Engineer: The target is a YolD-like family protein from Staphylococcus.

Target sequence: MIPEQYERINAFIENQNKITMPSLSDDQFNILNRRLIEKYTTHQLAMISYFRNGTIHSIAAYIKRIDTLKRYITISNENGSQTMKLKFAVLCYIE

Starting minibinder: SAREALLERIARLAVNVIRGEPDRQVRMFELLSFELAAIDPEQRRQLRESLERLAREKGNPDARELARLIDSVSPDELRRVVRRVRERLNQ

Backbone model:
């Protein structure tokens, strides 16, 4: 079995798993915005799904800041020791 | 009444600013900015700054006027404005 064939097979499998950023419907945007507001104002843990590098990722986090000028959110773990910024444009849904 | 006329003027200005944005995703995020402003004073400050920037950088006269008016209404009044904006955007 030739190593180059394994590399081509693995690259093919990886490419089959990549997607493009989903286009959200108006209803999906309305739900996203409502959930964003809810989790932000109630300070509750959210499951945030976002698009990155060809796949959708999920993270459990608290929404600490919404920056409508630069259009990103800041999310964190419970005590705020780890933070991450996500642009509005990569958000898919929030639970 | 003069208060209702003010709320209607703010709603019309907000609709004009949102509709002036050609990107649907950006329009939805602008609407989010108004919704947050009705709940949180820091978010109202961010909305005012966004409107001021739009007025300066794009010469948007509706954004300039709206920035002047946005602090003249209560949170309850702003929630009523947001409802009117949603209704108009659906027409």
């Amino acid at each position: 079995m030739i190593p180059e064939q394994y590399e081509r097979i693995n690259a093919f499998i990886e490419n089959q798993n990549k997607i493009t950023m989903p286009s959200l419907s108006d209803d999906q945007f309305n739900i996203l915005n409502r959930r964003l507001i809810e989790k932000y104002t109630t300070h509750q843990l959210a499951m945030i799904s976002y698009f990155r590098n060809g796949t959708i990722h999920s993270i459990a986090a608290y929404i600490k800041r919404i920056d409508t000028l630069k259009r990103y959110i800041t999310i964190s773990n419970e005590n705020g020791s780890q933070t991450m910024k996500l642009k509005f444009a990569v958000l898919c849904y929030i639970e | 009444s003069a208060r209702e006329a003010l709320l209607e003027r703010i709603a019309r200005l907000a609709v004009n600013v949102i509709r002036g944005e050609p990107d649907r995703q950006v329009r939805m995020f602008e609407l989010l900015s108004f919704e947050l402003a009705a709940i949180d004073p820091e978010q109202r400050r961010q909305l005012r700054e966004s409107l001021e920037r739009l007025a300066r950088e794009k010469g948007n006269p509706d954004a300039r006027e709206l920035a002047r008016l946005i602090d003249s209404v209560s949170p309850d009044e702003l929630r009523r404005v947001v409802r009117r904006v949603r209704e108009r955007l659906n027409q």

All structures and effects on binding discussed here come from computation, not from experiment.

What happens when the binder takes L32K and E49W?

Analyst: The mutant is expected to be a much weaker binder. Binder L32, in helix 2, rests against target N33, L36, I37 and F88, while E49, in helix 3, touches target L69. The mutant has no reliable placement on the target. A charge in that largely hydrophobic patch is a plausible cause, though the tryptophan may contribute.

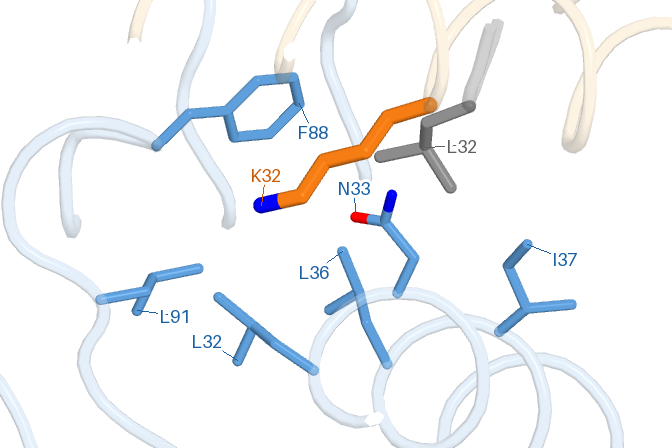
Binder L32K near target N33, L36, I37 and F88, with the old side chain gray, the new one orange and target residues blue. Each close-up shows one of several predicted models, with close polar atoms joined by dashes; the text counts only contacts that most of the models share.

Engineer: How about L32Y with R86A?

Analyst: The modelled interaction gets far weaker, and the binding arrangement becomes uncertain. Binder R86, in helix 5, only grazes target N30, so suspicion falls more on position 32. Tyrosine brings bulk and a polar hydroxyl to the patch that leucine covered.

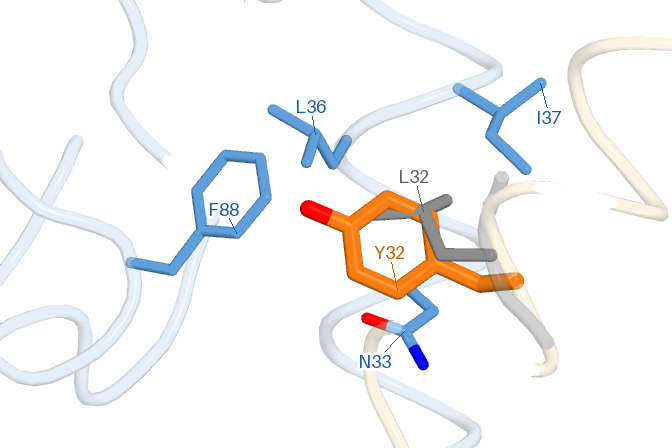
Binder L32Y beside target N33, L36, I37 and F88.

Engineer: And V26D together with I39E, both in helix 2?

Analyst: These swaps are predicted to boost binding, and the mutant becomes the parent sequence. Binder V26 simply lay against target R71, whereas aspartate forms a salt bridge with it. Binder I39 rested on target T41, and glutamate only brushes T41 and I37. Binder F29 also gains contact with target A89. The charge pair looks like the likeliest benefit, but neither swap appears alone.

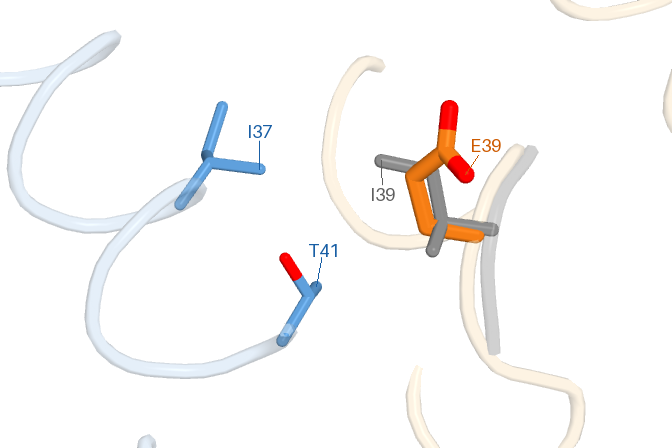
Binder I39E with target I37 and T41.

Engineer: What do F29K and Q46E do to that parent sequence?

Analyst: They are expected to hurt badly. Binder F29 nestles among target F29, R71, F88 and A89, and binder Q46 hydrogen-bonds to target T68, including its backbone. No dependable structure of the complex emerges. Lysine replaces an aromatic ring with a positive charge near an arginine, and glutamate cannot donate hydrogen bonds as glutamine does, so either could be responsible.

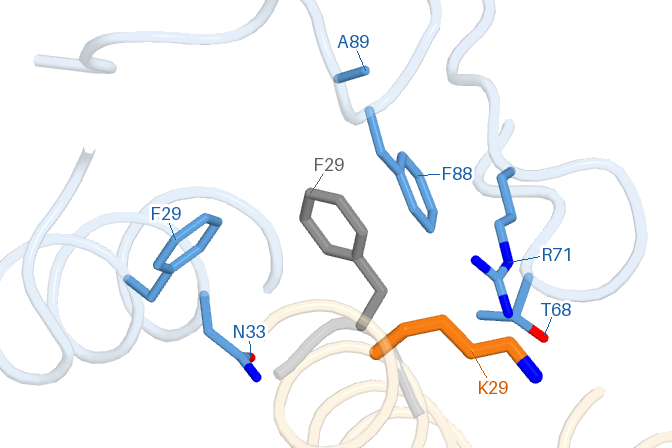
Binder F29K among target F29, R71, F88 and A89.

Engineer: Suppose the swaps are F29A and S50H.

Analyst: Binding is predicted to diminish sharply. Alanine still touches target R71 and F88 but loses target F29 and A89. Histidine makes fuller contact with target L69 than serine did, and binder D26 settles against R71. However, the salt bridge from binder E30 to R71 disappears, as do backbone hydrogen bonds between binder M28 and target N33 and between binder Q46 and target T68. Removing the ring may loosen the surrounding interface.

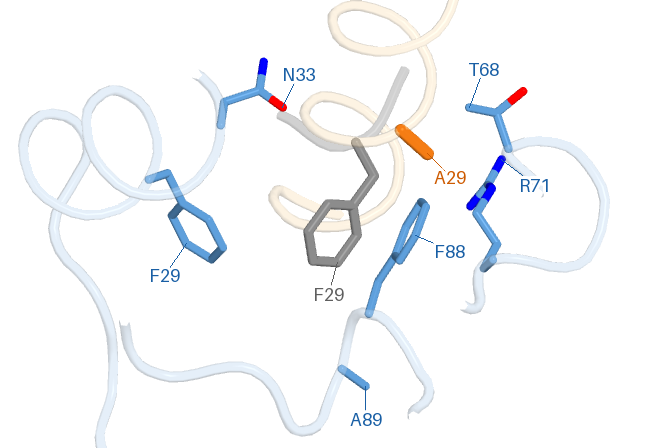
Binder F29A with target F29, R71, F88 and A89.

Engineer: What comes of R24K, S33T and L36R?

Analyst: The modelled interaction weakens greatly. In the parent sequence, binder R24 forms a salt bridge with target D26, hydrogen-bonds to the target L24 backbone and leans on target F29. Binder S33 touches target T68, and binder L36 meets target I37, Y40 and I66. The mutant cannot be positioned with confidence. Lysine keeps the charge but lacks arginine's broad hydrogen-bonding group, while R36 puts a charge on a hydrophobic surface. The blame can't be divided.

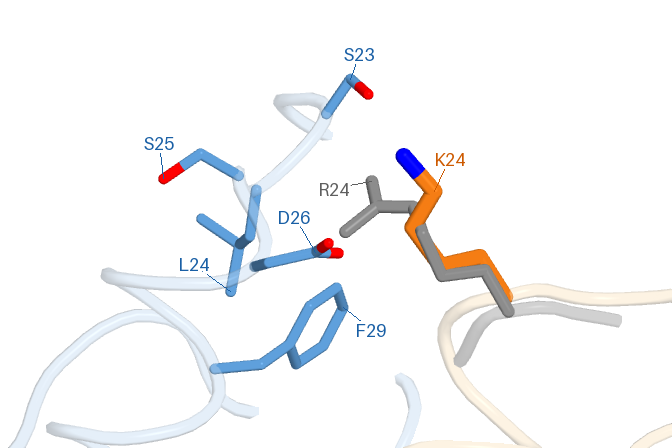
Binder R24K near target L24, D26 and F29.

Engineer: How does the binder fare with L32M and E49D?

Analyst: It is expected to be a weaker binder. Methionine reaches the same target residues as leucine, namely N33, L36, I37 and F88, while the shorter aspartate gives up a faint contact with target L69. Binder F29 loses target A89, and binder E30 loses its salt bridge to target R71. The contacts at the swapped positions don't clearly explain those losses.

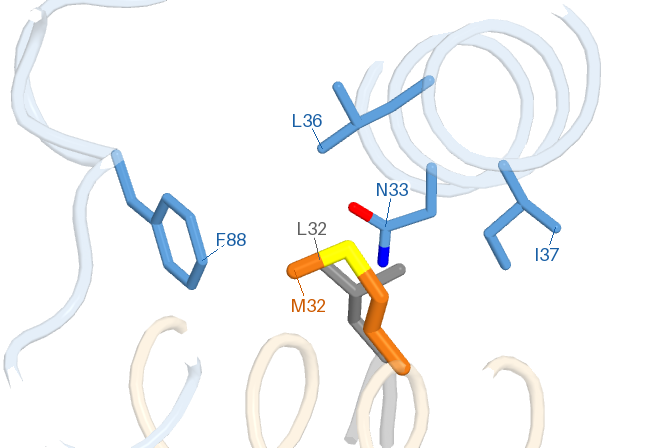
Binder L32M against target N33, L36, I37 and F88.

Engineer: What about asparagine at two positions, Q25N and L32N?

Analyst: That pair is expected to hurt severely. Binder Q25 lies against target F29 and A89, and binder L32 covers the patch around target I37 and F88. The mutant's contacts are too uncertain to describe. Asparagine is shorter than glutamine and much more polar than leucine, so it may serve both surfaces poorly.

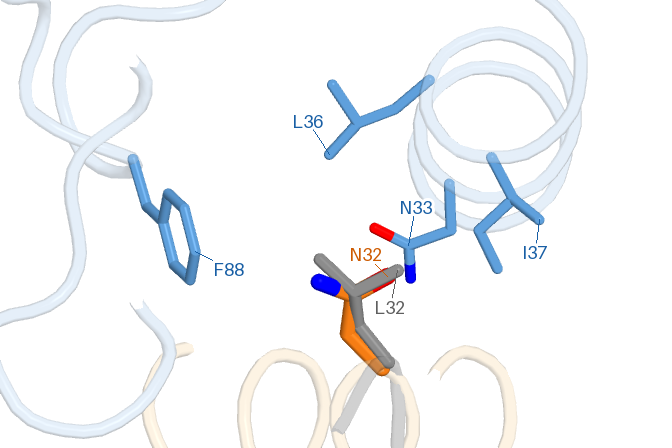
Binder L32N near target N33, L36, I37 and F88.

Engineer: Take Q25A, D26N and S33H together.

Analyst: The prediction is for greatly diminished binding. Alanine keeps contact with target F29 but loses A89. Asparagine trades the salt bridge with target R71 for a hydrogen bond and close contact, and histidine adds a hydrogen bond to target T68. Elsewhere, binder F29 loses target A89, binder E30 loses its salt bridge to R71, and binder Q46 loses its bond to the T68 backbone. Those wider losses may outweigh the new hydrogen bonds.

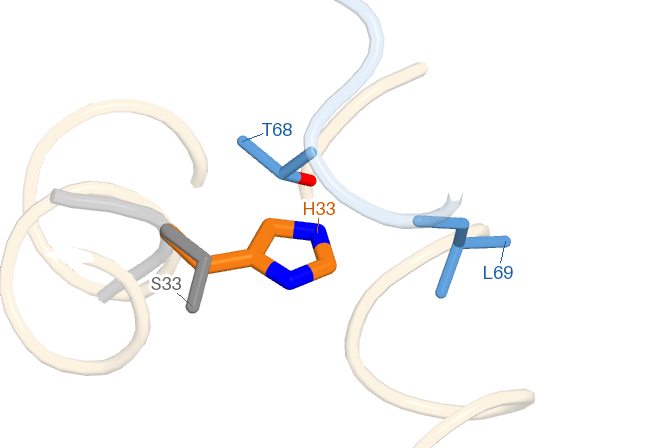
Binder S33H beside target T68 and L69.

Engineer: What is the effect of D26Q, M28Y and F29Y?

Analyst: The modelled interaction gets much stronger, so this mutant is now the parent sequence. Glutamine hydrogen-bonds to target R71 in place of the salt bridge. Binder M28 touched target F29 and N30; tyrosine lies against target F29 and D26, hydrogen-bonds to that aspartate, and keeps the backbone bond to target N33. Binder Y29 leaves target F29 but stays against R71 and F88, and hydrogen-bonds to the backbone of F88 and A89.

Binder L32 loses contact with target L36, and binder R86 loses a hydrogen bond to target N30. The tyrosines plausibly compensate by combining ring contact with hydrogen bonding, although no swap can be credited alone.

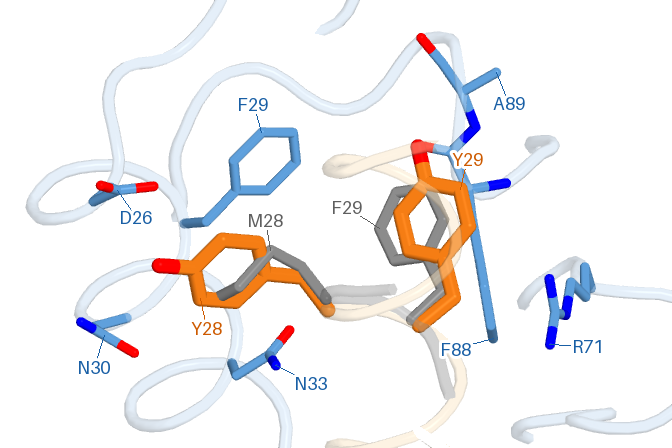
Binder F29Y and M28Y with target D26, F29, N33, R71, F88 and A89.

Engineer: From there, what do R24W, L32Y and D40N do?

Analyst: This mutant is expected to be a far weaker binder, with no trustworthy fit to the target. Tryptophan cannot reproduce binder R24's salt bridge to target D26, and tyrosine again brings a hydroxyl toward target I37 and F88. Binder D40, in a loop, touches and hydrogen-bonds to target Y40, and asparagine might do that less well.

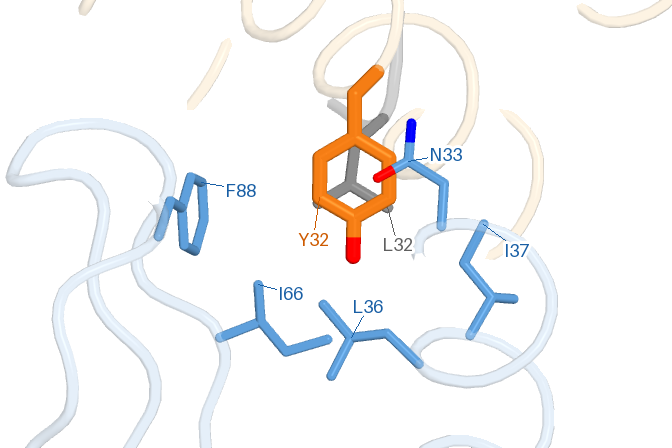
Binder L32Y near target N33, I37 and F88.

Engineer: And R24D paired with Y28I?

Analyst: These swaps are predicted to diminish binding heavily, leaving the complex poorly defined. Binder R24 and Y28 both engage target D26 and F29. Aspartate at 24 would face a like charge, and isoleucine at 28 has neither the ring nor the hydroxyl, so both swaps may undermine the same area.

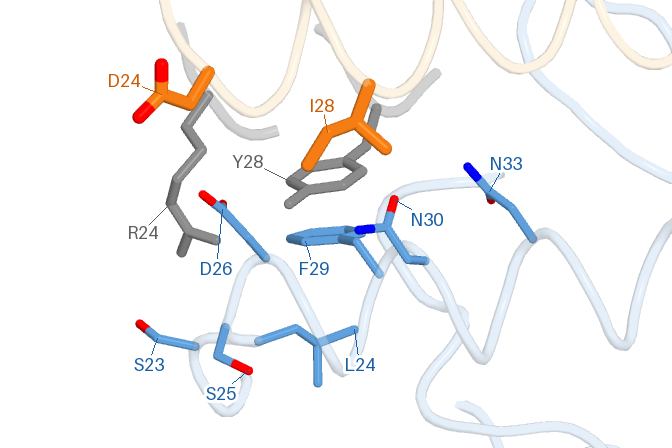
Binder Y28I and R24D around target L24, D26, F29 and N33.

Engineer: What if L32Y comes with L36I?

Analyst: The combination is expected to hurt a great deal. Tyrosine keeps target N33 and F88 and picks up target L36, but loses I37. Isoleucine keeps target I37 and Y40 but no longer reaches I66. Binder E35 gains a hydrogen bond to target N33, which apparently cannot make up for the poorer hydrophobic fit.

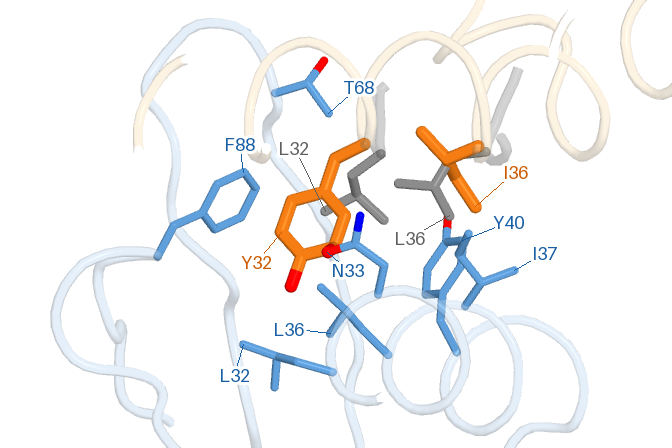
Binder L32Y and L36I with target N33, L36, I37, Y40 and F88.

Engineer: How do Y28F and E30D compare?

Analyst: The modelled interaction stays about the same, and the parent sequence is retained. Phenylalanine loses the hydrogen bond to target D26 but preserves contact with target D26 and F29, plus the backbone bond to N33. Aspartate maintains the salt bridge with target R71, and binder Y29 gains contact with target F29. This suggests the ring at 28 matters more than its hydroxyl.

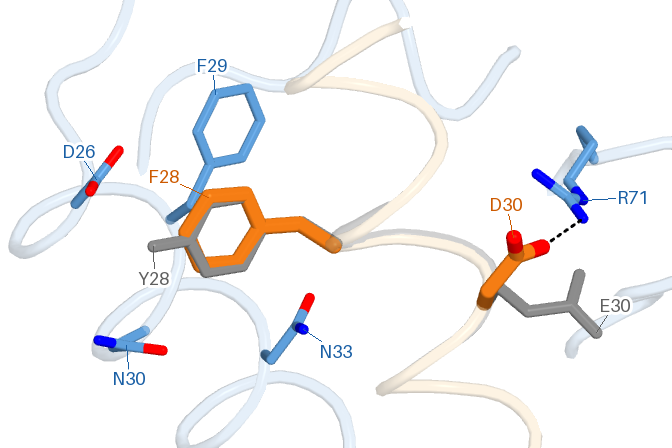
Binder Y28F and E30D with target D26, F29, N33 and R71.

Engineer: What about Y28R and Y29W?

Analyst: They are predicted to diminish binding. Arginine keeps target F29 and the backbone bond to N33, but leaves target D26 and hydrogen-bonds to N30 instead. Tryptophan touches target F29 and N33 as well as R71 and F88, yet lacks tyrosine's bonds to the backbone of F88 and A89. Binder R24 also loses contact with target F29. A larger ring seems not to replace well-placed hydrogen bonds, though the arginine may share the cost.

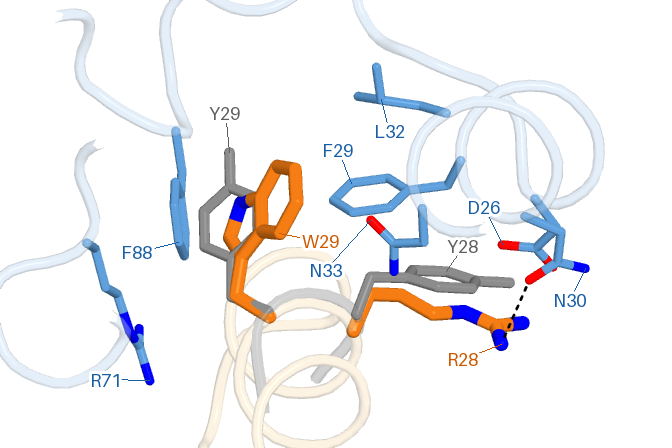
Binder Y29W and Y28R among target D26, F29, N30, N33, R71 and F88.

Engineer: What happens with Q26K, L32F and R53K?

Analyst: Predicted binding is essentially unchanged, so the parent sequence stays. K26 only skims target R71, where glutamine hydrogen-bonded, and K53 drops arginine's slight contact with target L69. Phenylalanine keeps leucine's partners and adds target L36 and I66. Meanwhile, binder E35 and L36 lose target I37, and binder Y29 loses its bond to the target F88 backbone. Gains and losses may cancel. Since a ring fits here, tyrosine's trouble at 32 may lie in its hydroxyl.

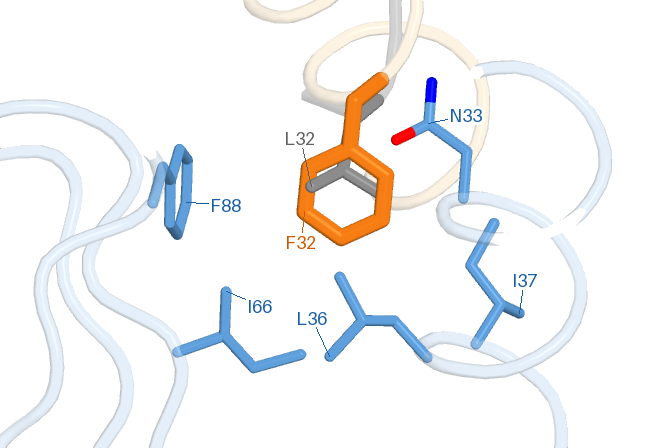
Binder L32F against target N33, L36, I37, I66 and F88.

Engineer: Which design is best overall?

Analyst: The one carrying V26Q, M28Y, F29Y and I39E relative to the start. It is expected to be a much stronger binder, and its interface is modelled with confidence.

Final sequence: SAREALLERIARLAVNVIRGEPDRQQRYYELLSFELAAEDPEQRRQLRESLERLAREKGNPDARELARLIDSVSPDELRRVVRRVRERLNQ

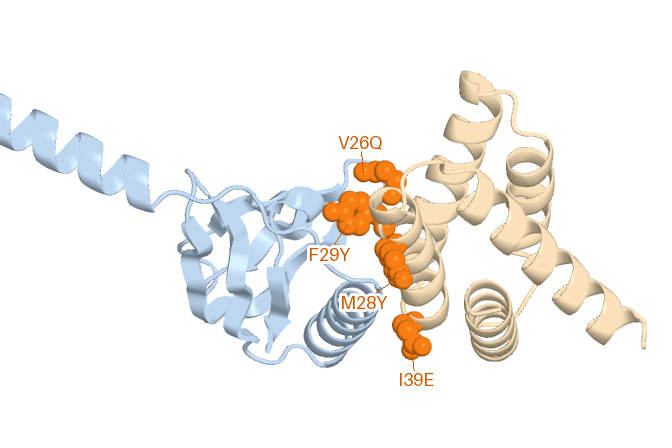
The whole final complex, with the target pale blue, the binder pale orange and the side chains that differ from the start as orange spheres.

Engineer: So what does this target want from a binder?

Analyst: The predictions favor an interface carried mainly by binder helix 2, though every inference rests on combined swaps. They favor arginine at 24 for target D26, tyrosine or phenylalanine at 28 against target D26 and F29, and tyrosine at 29 to reach the backbone of target F88 and A89. Position 32 suits leucine or phenylalanine against target I37 and F88, and 36 suits leucine against target I37, Y40 and I66.

Around that core, the best design uses glutamine at 26 and an acidic residue at 30 for target R71, with 26 appearing fairly tolerant. Binder D40, Q43 and Q46 supply hydrogen bonds along target Y40, I66 and T68. The predictions argue against replacing binder R24, putting alanine or lysine at 29, or bringing charged or polar groups, including tyrosine's hydroxyl, into the hydrophobic patch under 32 and 36.